# Fitting a minibinder to a histidine-containing phosphotransfer protein

The site on this target, a histidine-containing phosphotransfer protein from Pentapetalae plants, posed a problem of mixed chemistry. Its helices presented leucines and phenylalanines beside a stretch of glycine and serines, with charged groups nearby. A binder had to cover nonpolar surface while leaving polar groups with partners or access to water.

Target sequence: MDALVAQLQMQFRDYTISLYQQGFLDDQFTELKKLQDDGSPDFVAEVLSLFFEDCVKLIGNMARALDQTGTVDFSQVGASVHQLKGSSSSVGAKRVKGLCVTFKEYCEAKNYEGCVRCLQQVDIEYKALKTKLQDMFNLEKQIIQAGGRVPQVDIN

Starting binder, 68 residues: SRALEILAKGMPIAVIIIERMRERARRSEKAKEELISYIRYLADQLDPDDPIERREKNALLEVIEEIQ

Modelled complex:
């Protein structure tokens, strides 16, 4: 009973710390969690859902733009990368944000191969982040179902 | 507002977060200070030499003025 809650809370702390240590999340994710309260218990999950929808849409748009016959419109790709950089920064998606910085450089240089590589890496990293966050939320649900509270995690 | 419409094109998630924080700032000076700090954080990440990012930076600073 209390032992299960303590075990789940320890798993949650260790898992959360690992996400920051591996660079999946930065301090902005911590700030986002502070906006969630009992009156809005799903706020973080809802914002992340919109972020992942944004990822799917923007990655699709960029893939189509890069796959065009003829001259690639790097301005169009760049506009999508800019939006993705802003979105990832806002939710604390550190790896995705970092790729967007590099991706913008390739767009500015009109470097087709660099853009394609960055797009592939963005697709991999956003999907990895999505899976990691689903696992984190599943741990939160298990803690609550066991009668416990989701602990605050000291990243330092 | 005009500033938030500008931001919604390139920073739609940030707009959602800003609107949530504005709701909280109506009732708390601490929440208002946190909102201003967040907007400055966003603005500091934008490149003033890029015309699109400069326009967004100016819009973020305008939102701060509206809050104050």
């Amino acid at each position: 009973m209390d032992a299960l809650v303590a075990q789940l809370q320890m798993q949650f702390r260790d898992y959360t710390i690992s996400l920051y240590q591996q660079g999946f999340l930065d301090d902005q994710f911590t700030e986002l969690k502070k906006l969630q309260d009992d009156g809005s218990p799903d706020f973080v999950a809802e914002v992340l859902s919109l972020f992942f929808e944004d990822c799917v849409k923007l990655i699709g748009n960029m893939a189509r733009a890069l796959d065009q016959t003829g001259t690639v419109d790097f301005s169009q790709v760049g506009a999508s990368v800019h939006q993705l950089k802003g979105s990832s920064s806002s939710v604390g998606a550190k790896r995705v944000k970092g790729l967007c910085v590099t991706f913008k450089e390739y767009c500015e240089a009109k470097n087709y191969e660099g853009c394609v590589r960055c797009l592939q890496q963005v697709d991999i990293e956003y999907k990895a982040l999505k899976t990691k966050l689903q696992d984190m939320f599943n741990l939160e649900k298990q803690i609550i179902q066991a009668g416990g509270r989701v602990p605050q995690v000291d990243i330092n | 507002s005009r500033a938030l419409e500008i931001l919604a094109k390139g920073m739609p998630i940030a707009v959602i977060i800003i609107e949530r924080m504005r709701e909280r700032a109506r009732r708390s000076e601490k929440a208002k200070e946190e909102l201003i700090s967040y907007i400055r954080y966003l603005a500091d990440q934008l490149d003033p030499d890029d015309p699109i990012e400069r326009r967004e930076k100016n819009a973020l600073l305008e939102v701060i003025e509206e809050i104050q």

All structures and binding changes described here were predicted by computation, and none was observed in an experiment.

Initially, the binder's second helix laid Ile13, Ile17 and Met21 against a target surface that included Leu32, Leu35 and Leu50. Its third helix reached target Gln28, Ser90 and Lys97, and its fourth met His82 and Lys104. Each trial made one replacement in the working design, the best one found up to that point, and was judged against it.

## Trial 1: Ile52Glu

Ile52Glu was predicted to leave the stability of the complex about the same. In the binder's fourth helix, isoleucine had only grazed target His82, and glutamate found no lasting partner. With so little contact to lose, the position apparently tolerated a charge. The working design kept Ile52.

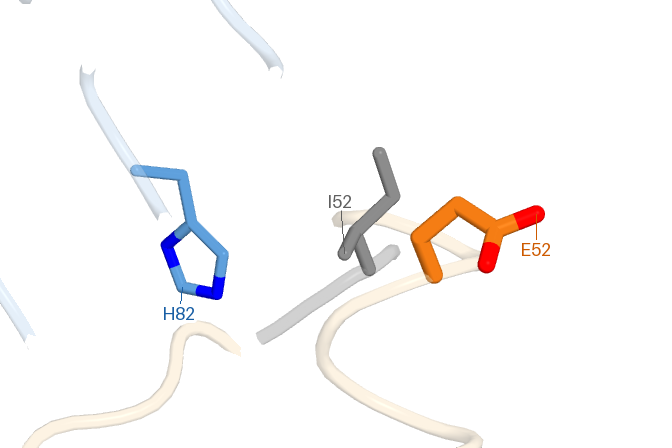
Ile52Glu near target His82, with the old side chain in gray, the new one in orange and target residues in blue. Each close-up shows one of several predicted models, with close polar atoms joined by dashes; the text counts only contacts that most of the models share.

## Trial 2: Glu53Pro

The predicted effect of Glu53Pro was neutral. Proline preserved this fourth-helix position's contact with target His82 but gave up the salt bridge to Lys104. That ion pair may have been worth little, as is common where water competes for both charges. Glu53 stayed.

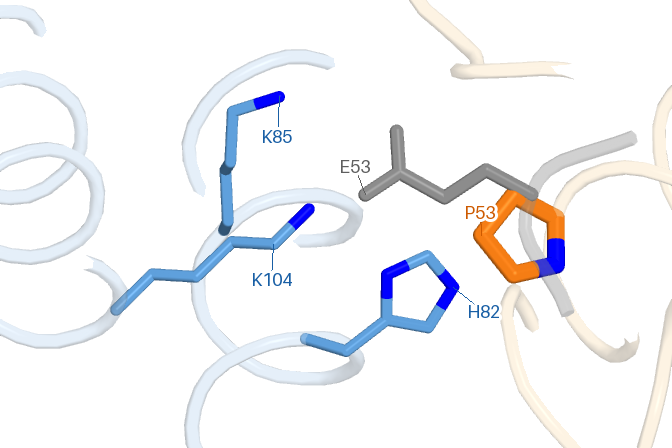
Glu53Pro with target His82, Lys85 and Lys104.

## Trial 3: Met11Phe

Met11Phe was predicted to stabilize the complex greatly. Methionine, in the loop before the binder's second helix, had made no consistent contact, whereas phenylalanine lay against target Gly86. Glycine has no side chain, so it leaves room for a flat ring to approach the backbone.

Elsewhere, binder Ile13 reached target Phe51, and hydrogen bonds joined the backbone of binder Ala14 to target Ser90 and binder Tyr38 to the Ser90 backbone. The ring may thus have helped seat the surrounding interface. Phe11 entered the working design.

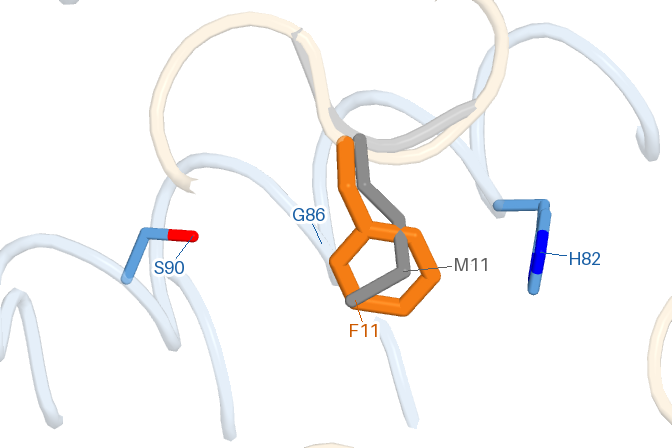
Met11Phe with target His82, Gly86 and Ser90.

## Trial 4: Glu56Leu

For Glu56Leu, the predicted effect was strongly negative. Glutamate in the binder's fourth helix had both rested against target His82 and hydrogen-bonded to it. Leucine, which has no polar side-chain atoms, lost touch with the target. Binder Tyr41 and Gln45 also let go of target Ser89, and Ala14 lost its bond to Ser90.

New links from binder Asp47 to target Lys104 and from Glu53 to His82 evidently did not compensate, suggesting that the position of the histidine's partner mattered. Glu56 was retained.

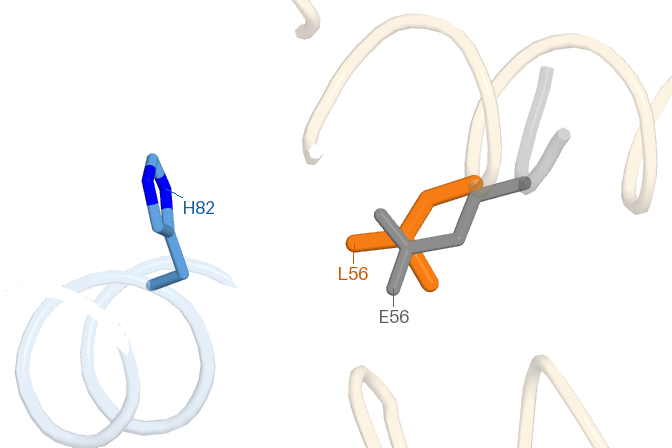
Glu56Leu beside target His82.

## Trial 5: Met21Tyr

Met21Tyr made no appreciable difference to predicted stability. From the binder's second helix, either side chain leaned on target Leu35. The ring seemed to offer an equivalent nonpolar contact without finding anything more, and the replacement was not adopted.

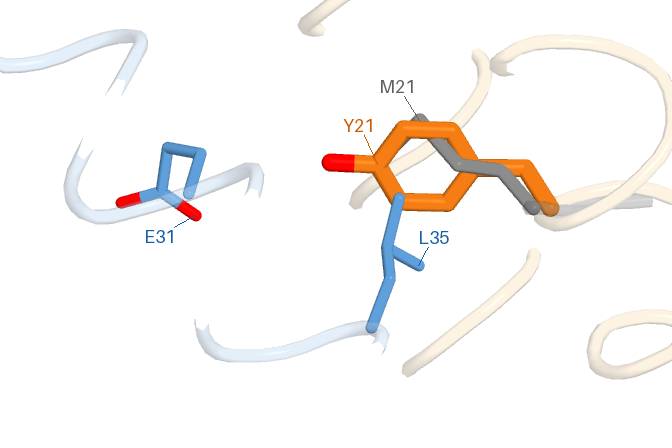
Met21Tyr with target Glu31 and Leu35.

## Trial 6: Gln45Asp

With Gln45Asp, the complex was predicted to be about as stable as before. Glutamine in the binder's third helix had hydrogen-bonded to target Ser89 and Lys97, with a backbone bond involving Lys85. Aspartate instead formed salt bridges with both lysines. Burying a charge costs favorable interactions with water, which may explain why the exchange came out even. Gln45 remained.

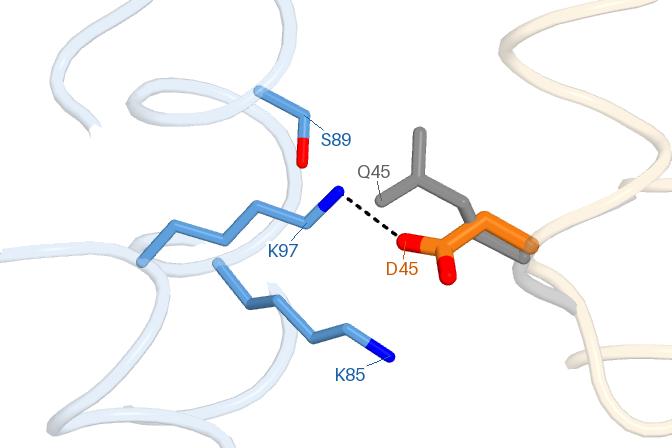
Gln45Asp with target Lys85, Ser89 and Lys97.

## Trial 7: Phe11Gln

Phe11Gln was predicted to destabilize the complex. Where the binder's loop had placed a ring on target Gly86, glutamine merely brushed Gly86 and His82. The bonds from binder Ala14 and Tyr38 to target Ser90 disappeared, as did the contact between binder Tyr41 and target Ser89. Flexible methionine and glutamine had now both fared worse than phenylalanine, pointing to the value of a broad, rigid face here. Phe11 stayed.

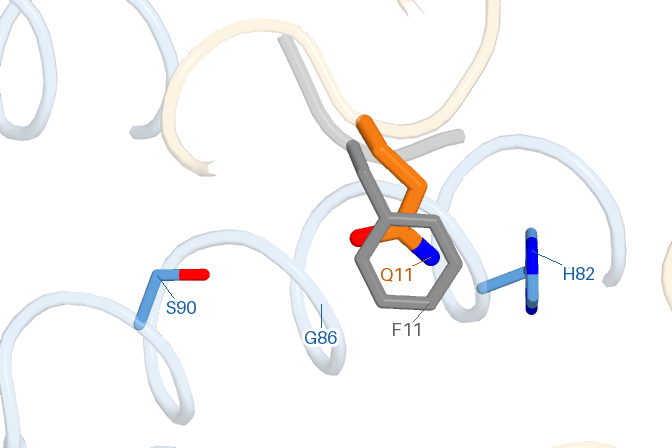
Phe11Gln with target His82, Gly86 and Ser90.

## Trial 8: Glu53Tyr

A large destabilization was predicted for Glu53Tyr. Tyrosine still touched target His82 from the fourth helix but lacked the salt bridge to Lys104. Proline had shed that same bridge harmlessly, so bulk was the likelier culprit. Binder Pro12, Ile13 and Ala14 lost contacts with target Gln83, Phe51 and Ser90, respectively, as though the ring had shifted the binder. The replacement was discarded.

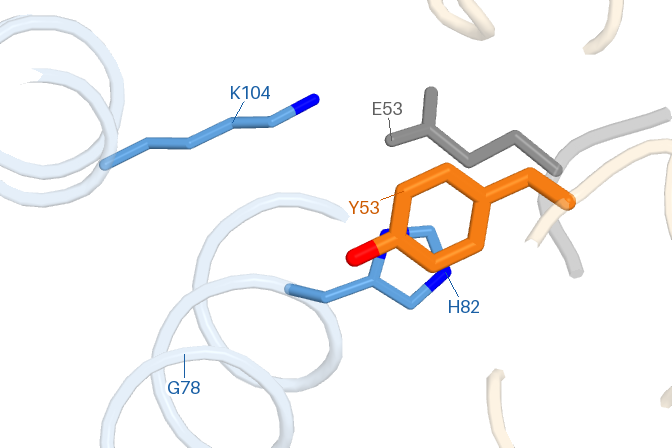
Glu53Tyr with target Gly78, His82 and Lys104.

## Trial 9: Glu56Phe

The predicted effect of Glu56Phe was negative by a wide margin. Although aromatic rings can stack with histidine, this one made no stable contact with target His82, and glutamate's hydrogen bond was gone. As with leucine, binder Tyr41 and Gln45 parted from target Ser89. Binder Asp50 and Glu53 gained salt bridges to target Lys104 and Lys85, but Asp50 also came near the like-charged target Glu108. The working design kept Glu56.

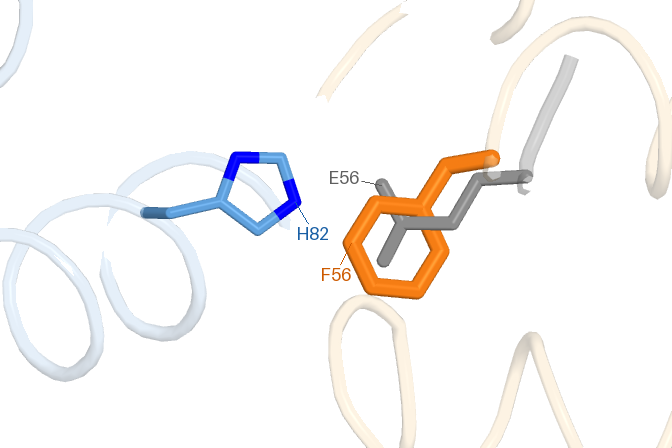
Glu56Phe beside target His82.

## Trial 10: Ala14Gln

Ala14Gln had a negative predicted effect. Alanine in the binder's second helix had sat close enough for a backbone hydrogen bond to target Ser90, while glutamine only skimmed Gly86 and Ser90. Binder Phe11 gained contacts with target His82 and Gln83, and Tyr38 gained a hydrogen bond to Ser90. However, Pro12 lost target Gln83, and Ile13 lost Ser87 and Ser90. The longer side chain probably crowded a close approach between helices, and Ala14 was kept.

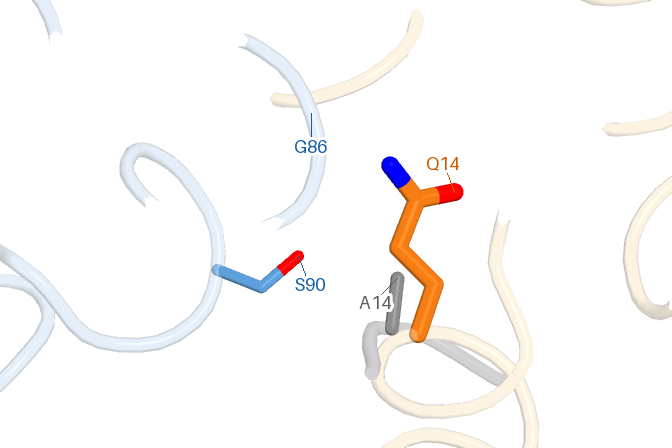
Ala14Gln with target Gly86 and Ser90.

## Trial 11: Glu56Ile

Glu56Ile was predicted to make the complex less stable, though less severely than leucine or phenylalanine there. Isoleucine likewise failed to engage target His82, and the binder's contacts with Ser89 again lapsed, despite new salt bridges from binder Asp47 and Asp50 to target Lys104. The contacts did not explain the milder penalty, but all three nonpolar replacements suggested a need for a hydrogen-bonding partner at His82. Glu56 remained.

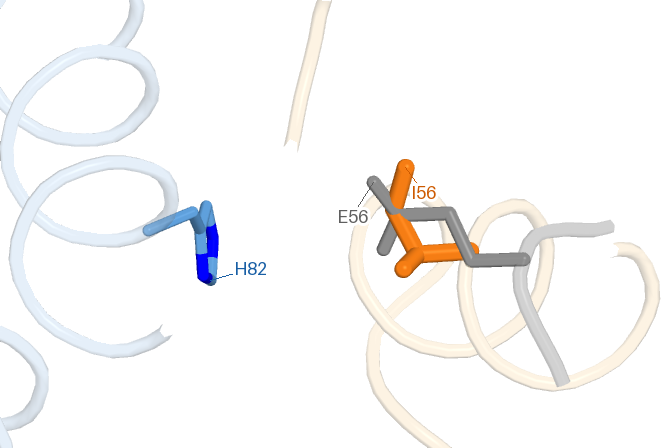
Glu56Ile beside target His82.

## Trial 12: Tyr38Phe

The predicted effect of Tyr38Phe was positive. Tyrosine in the binder's third helix had touched target Gln28 and hydrogen-bonded to the Ser90 backbone. Without the hydroxyl, the ring nestled among Gln28, Glu31, Leu32 and Leu35, and the residue made a backbone hydrogen bond with Gln28.

The second helix adjusted too. Binder Ile16 met target Leu50, Ile17 exchanged Ser90 for Phe43, and Arg20 traded its bond to the Leu35 backbone for a salt bridge with Glu46. Ala14 lost its bond to Ser90. Removing the hydroxyl plausibly freed the ring for nonpolar packing that outweighed the lost hydrogen bonds. Phe38 joined Phe11 in the working design.

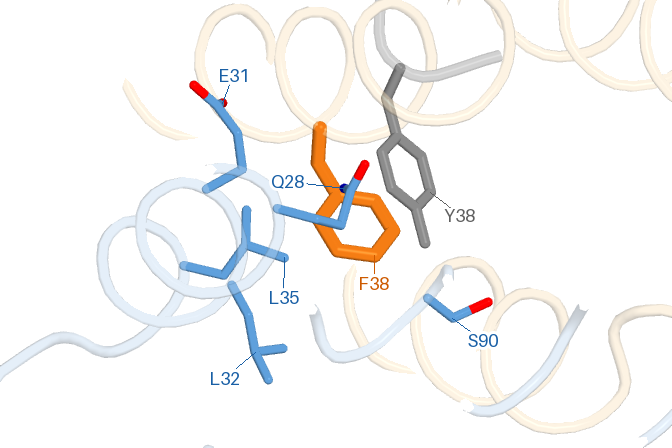
Tyr38Phe with target Gln28, Glu31, Leu32, Leu35 and Ser90.

## Trial 13: Glu53Ala

Glu53Ala was predicted neither to stabilize nor to destabilize the complex appreciably. Glutamate by now bridged to target Lys85 and Lys104. Alanine reached neither, and neighboring binder Ile52 slipped off target His82. Together with proline and tyrosine, this suggested that avoiding bulk mattered more here than keeping the charge. The replacement was not carried forward.

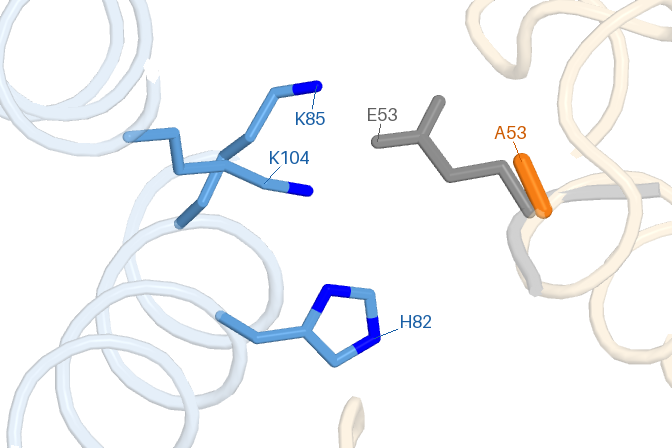
Glu53Ala with target His82, Lys85 and Lys104.

## Trial 14: Arg24Tyr

For Arg24Tyr, the predicted effect was negligible. Arginine in the binder's second helix had made a salt bridge with target Asp37 and hydrogen bonds to Ser40 and the Leu35 backbone. Tyrosine kept only a glancing touch on Ser40. The contacts alone did not explain why this cost so little, although water may have readily replaced those polar links. Arg24 stayed.

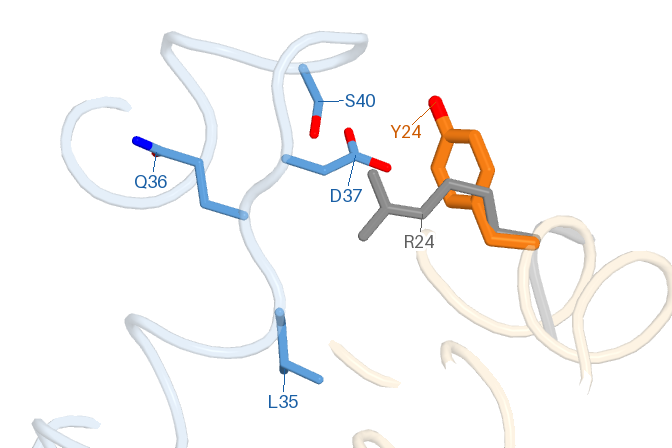
Arg24Tyr with target Leu35, Gln36, Asp37 and Ser40.

## Trial 15: Tyr41Gln

Predicted stability was essentially unchanged by Tyr41Gln. From the binder's third helix, glutamine covered target Asp27, Gln28 and Glu31 as tyrosine had, and added a hydrogen bond to the Asp27 backbone. Binder Glu34 meanwhile lost contact with target Lys34. This polar patch seemed to accept either an amide or a ring, and the working design retained Tyr41.

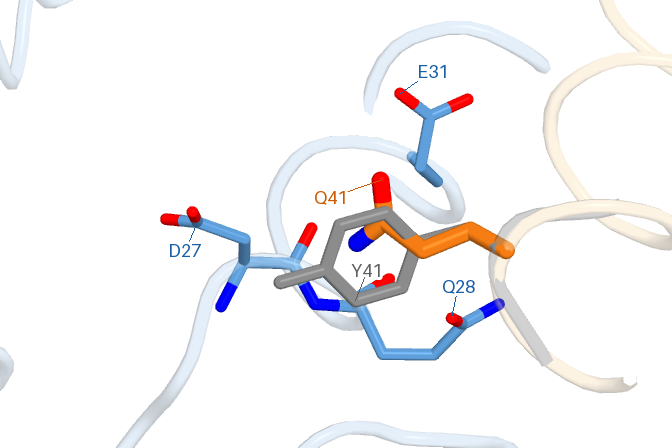
Tyr41Gln with target Asp27, Gln28 and Glu31.

## Trial 16: Ser37Thr

Ser37Thr had a neutral predicted effect. Serine in the binder's third helix had hydrogen-bonded to target Glu31, which threonine approached only loosely despite also carrying a hydroxyl. That bond apparently contributed little. Ser37 was left in place.

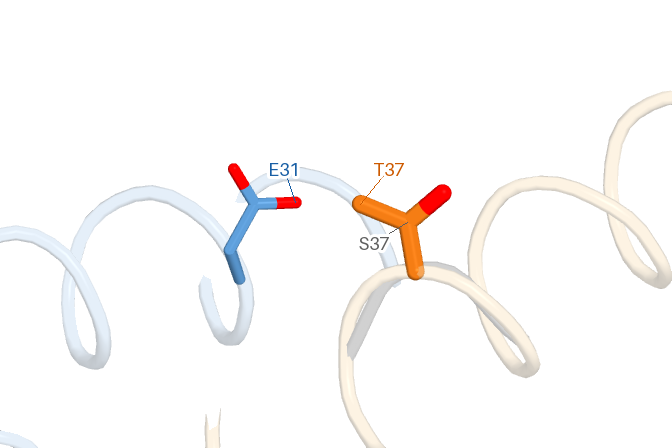
Ser37Thr beside target Glu31.

## Trial 17: Ile17Val

The complex was predicted to be similarly stable with Ile17Val. Shorter by one carbon, valine in the binder's second helix no longer reached target Leu32 but still met Phe43 and Val47. The remaining hydrophobic contact seemed sufficient, though it offered no advantage over Ile17, which was kept.

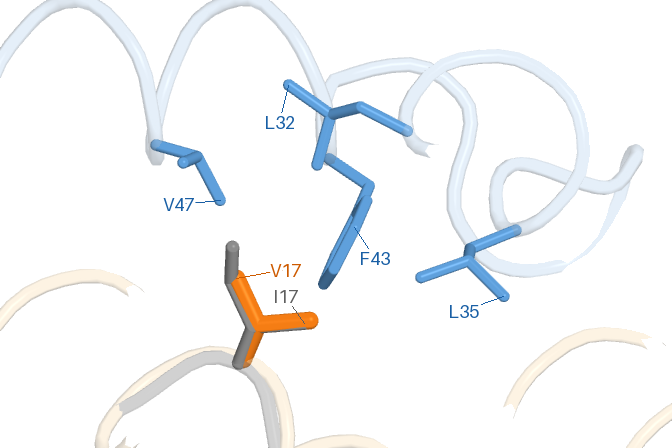
Ile17Val with target Leu32, Leu35, Phe43 and Val47.

## Trial 18: Leu35Ile

Little change in stability was predicted for Leu35Ile. The binder's third-helix leucine had only just reached the target's own Leu35. Isoleucine made firmer contact there, but binder Ile17 lost target Phe43. Gain and loss may have cancelled, and the replacement was not adopted.

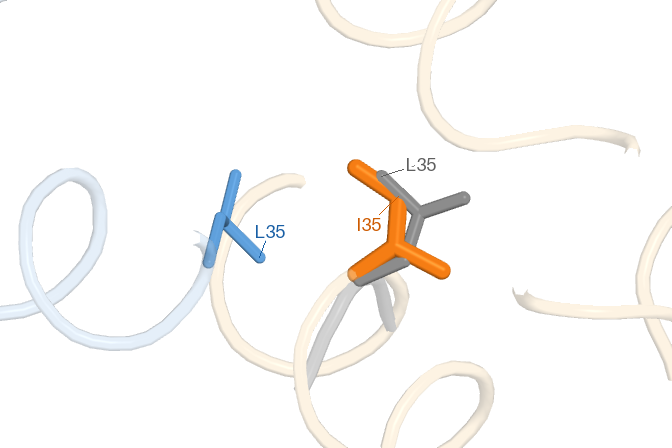
Binder Leu35Ile beside target Leu35.

## The resulting design

The best design carried Met11Phe+Tyr38Phe. It was predicted to form a much more stable complex than the starting binder, and its interface was modelled with confidence.

Final sequence: SRALEILAKGFPIAVIIIERMRERARRSEKAKEELISFIRYLADQLDPDDPIERREKNALLEVIEEIQ

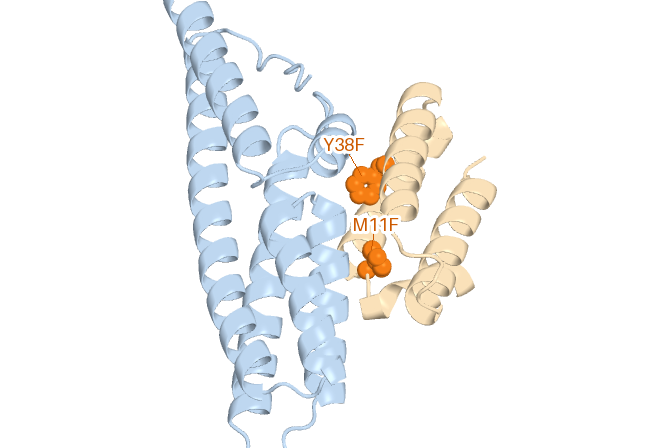
The whole final complex, with the target in pale blue, the binder in pale orange and the side chains that differ from the start as orange spheres.

## What the predictions favored at this site

The predictions favored phenylalanine at binder position 11, over target Gly86, and at position 38, where a ring without a hydroxyl met target Leu32 and Leu35. They also favored glutamate at 56, hydrogen-bonded to target His82, and a small alanine at 14, near Gly86 and Ser90. Binder Ile13, Ile16, Ile17 and Met21 covered the target's hydrophobic surface, including Phe43, Val47 and Leu50. Valine served equally at 17 and tyrosine at 21, while positions 13 and 16 went untested.

The choices to avoid, by these predictions, were flexible methionine or glutamine at 11, a long side chain such as glutamine at 14, a bulky ring at 53 and nonpolar residues at 56. Positions 24, 35, 37, 41, 45 and 52 tolerated the alternatives tried, and added salt bridges did not by themselves improve predicted binding. Overall, the models favored closely fitted nonpolar rings and a well-placed polar partner for the target's histidine.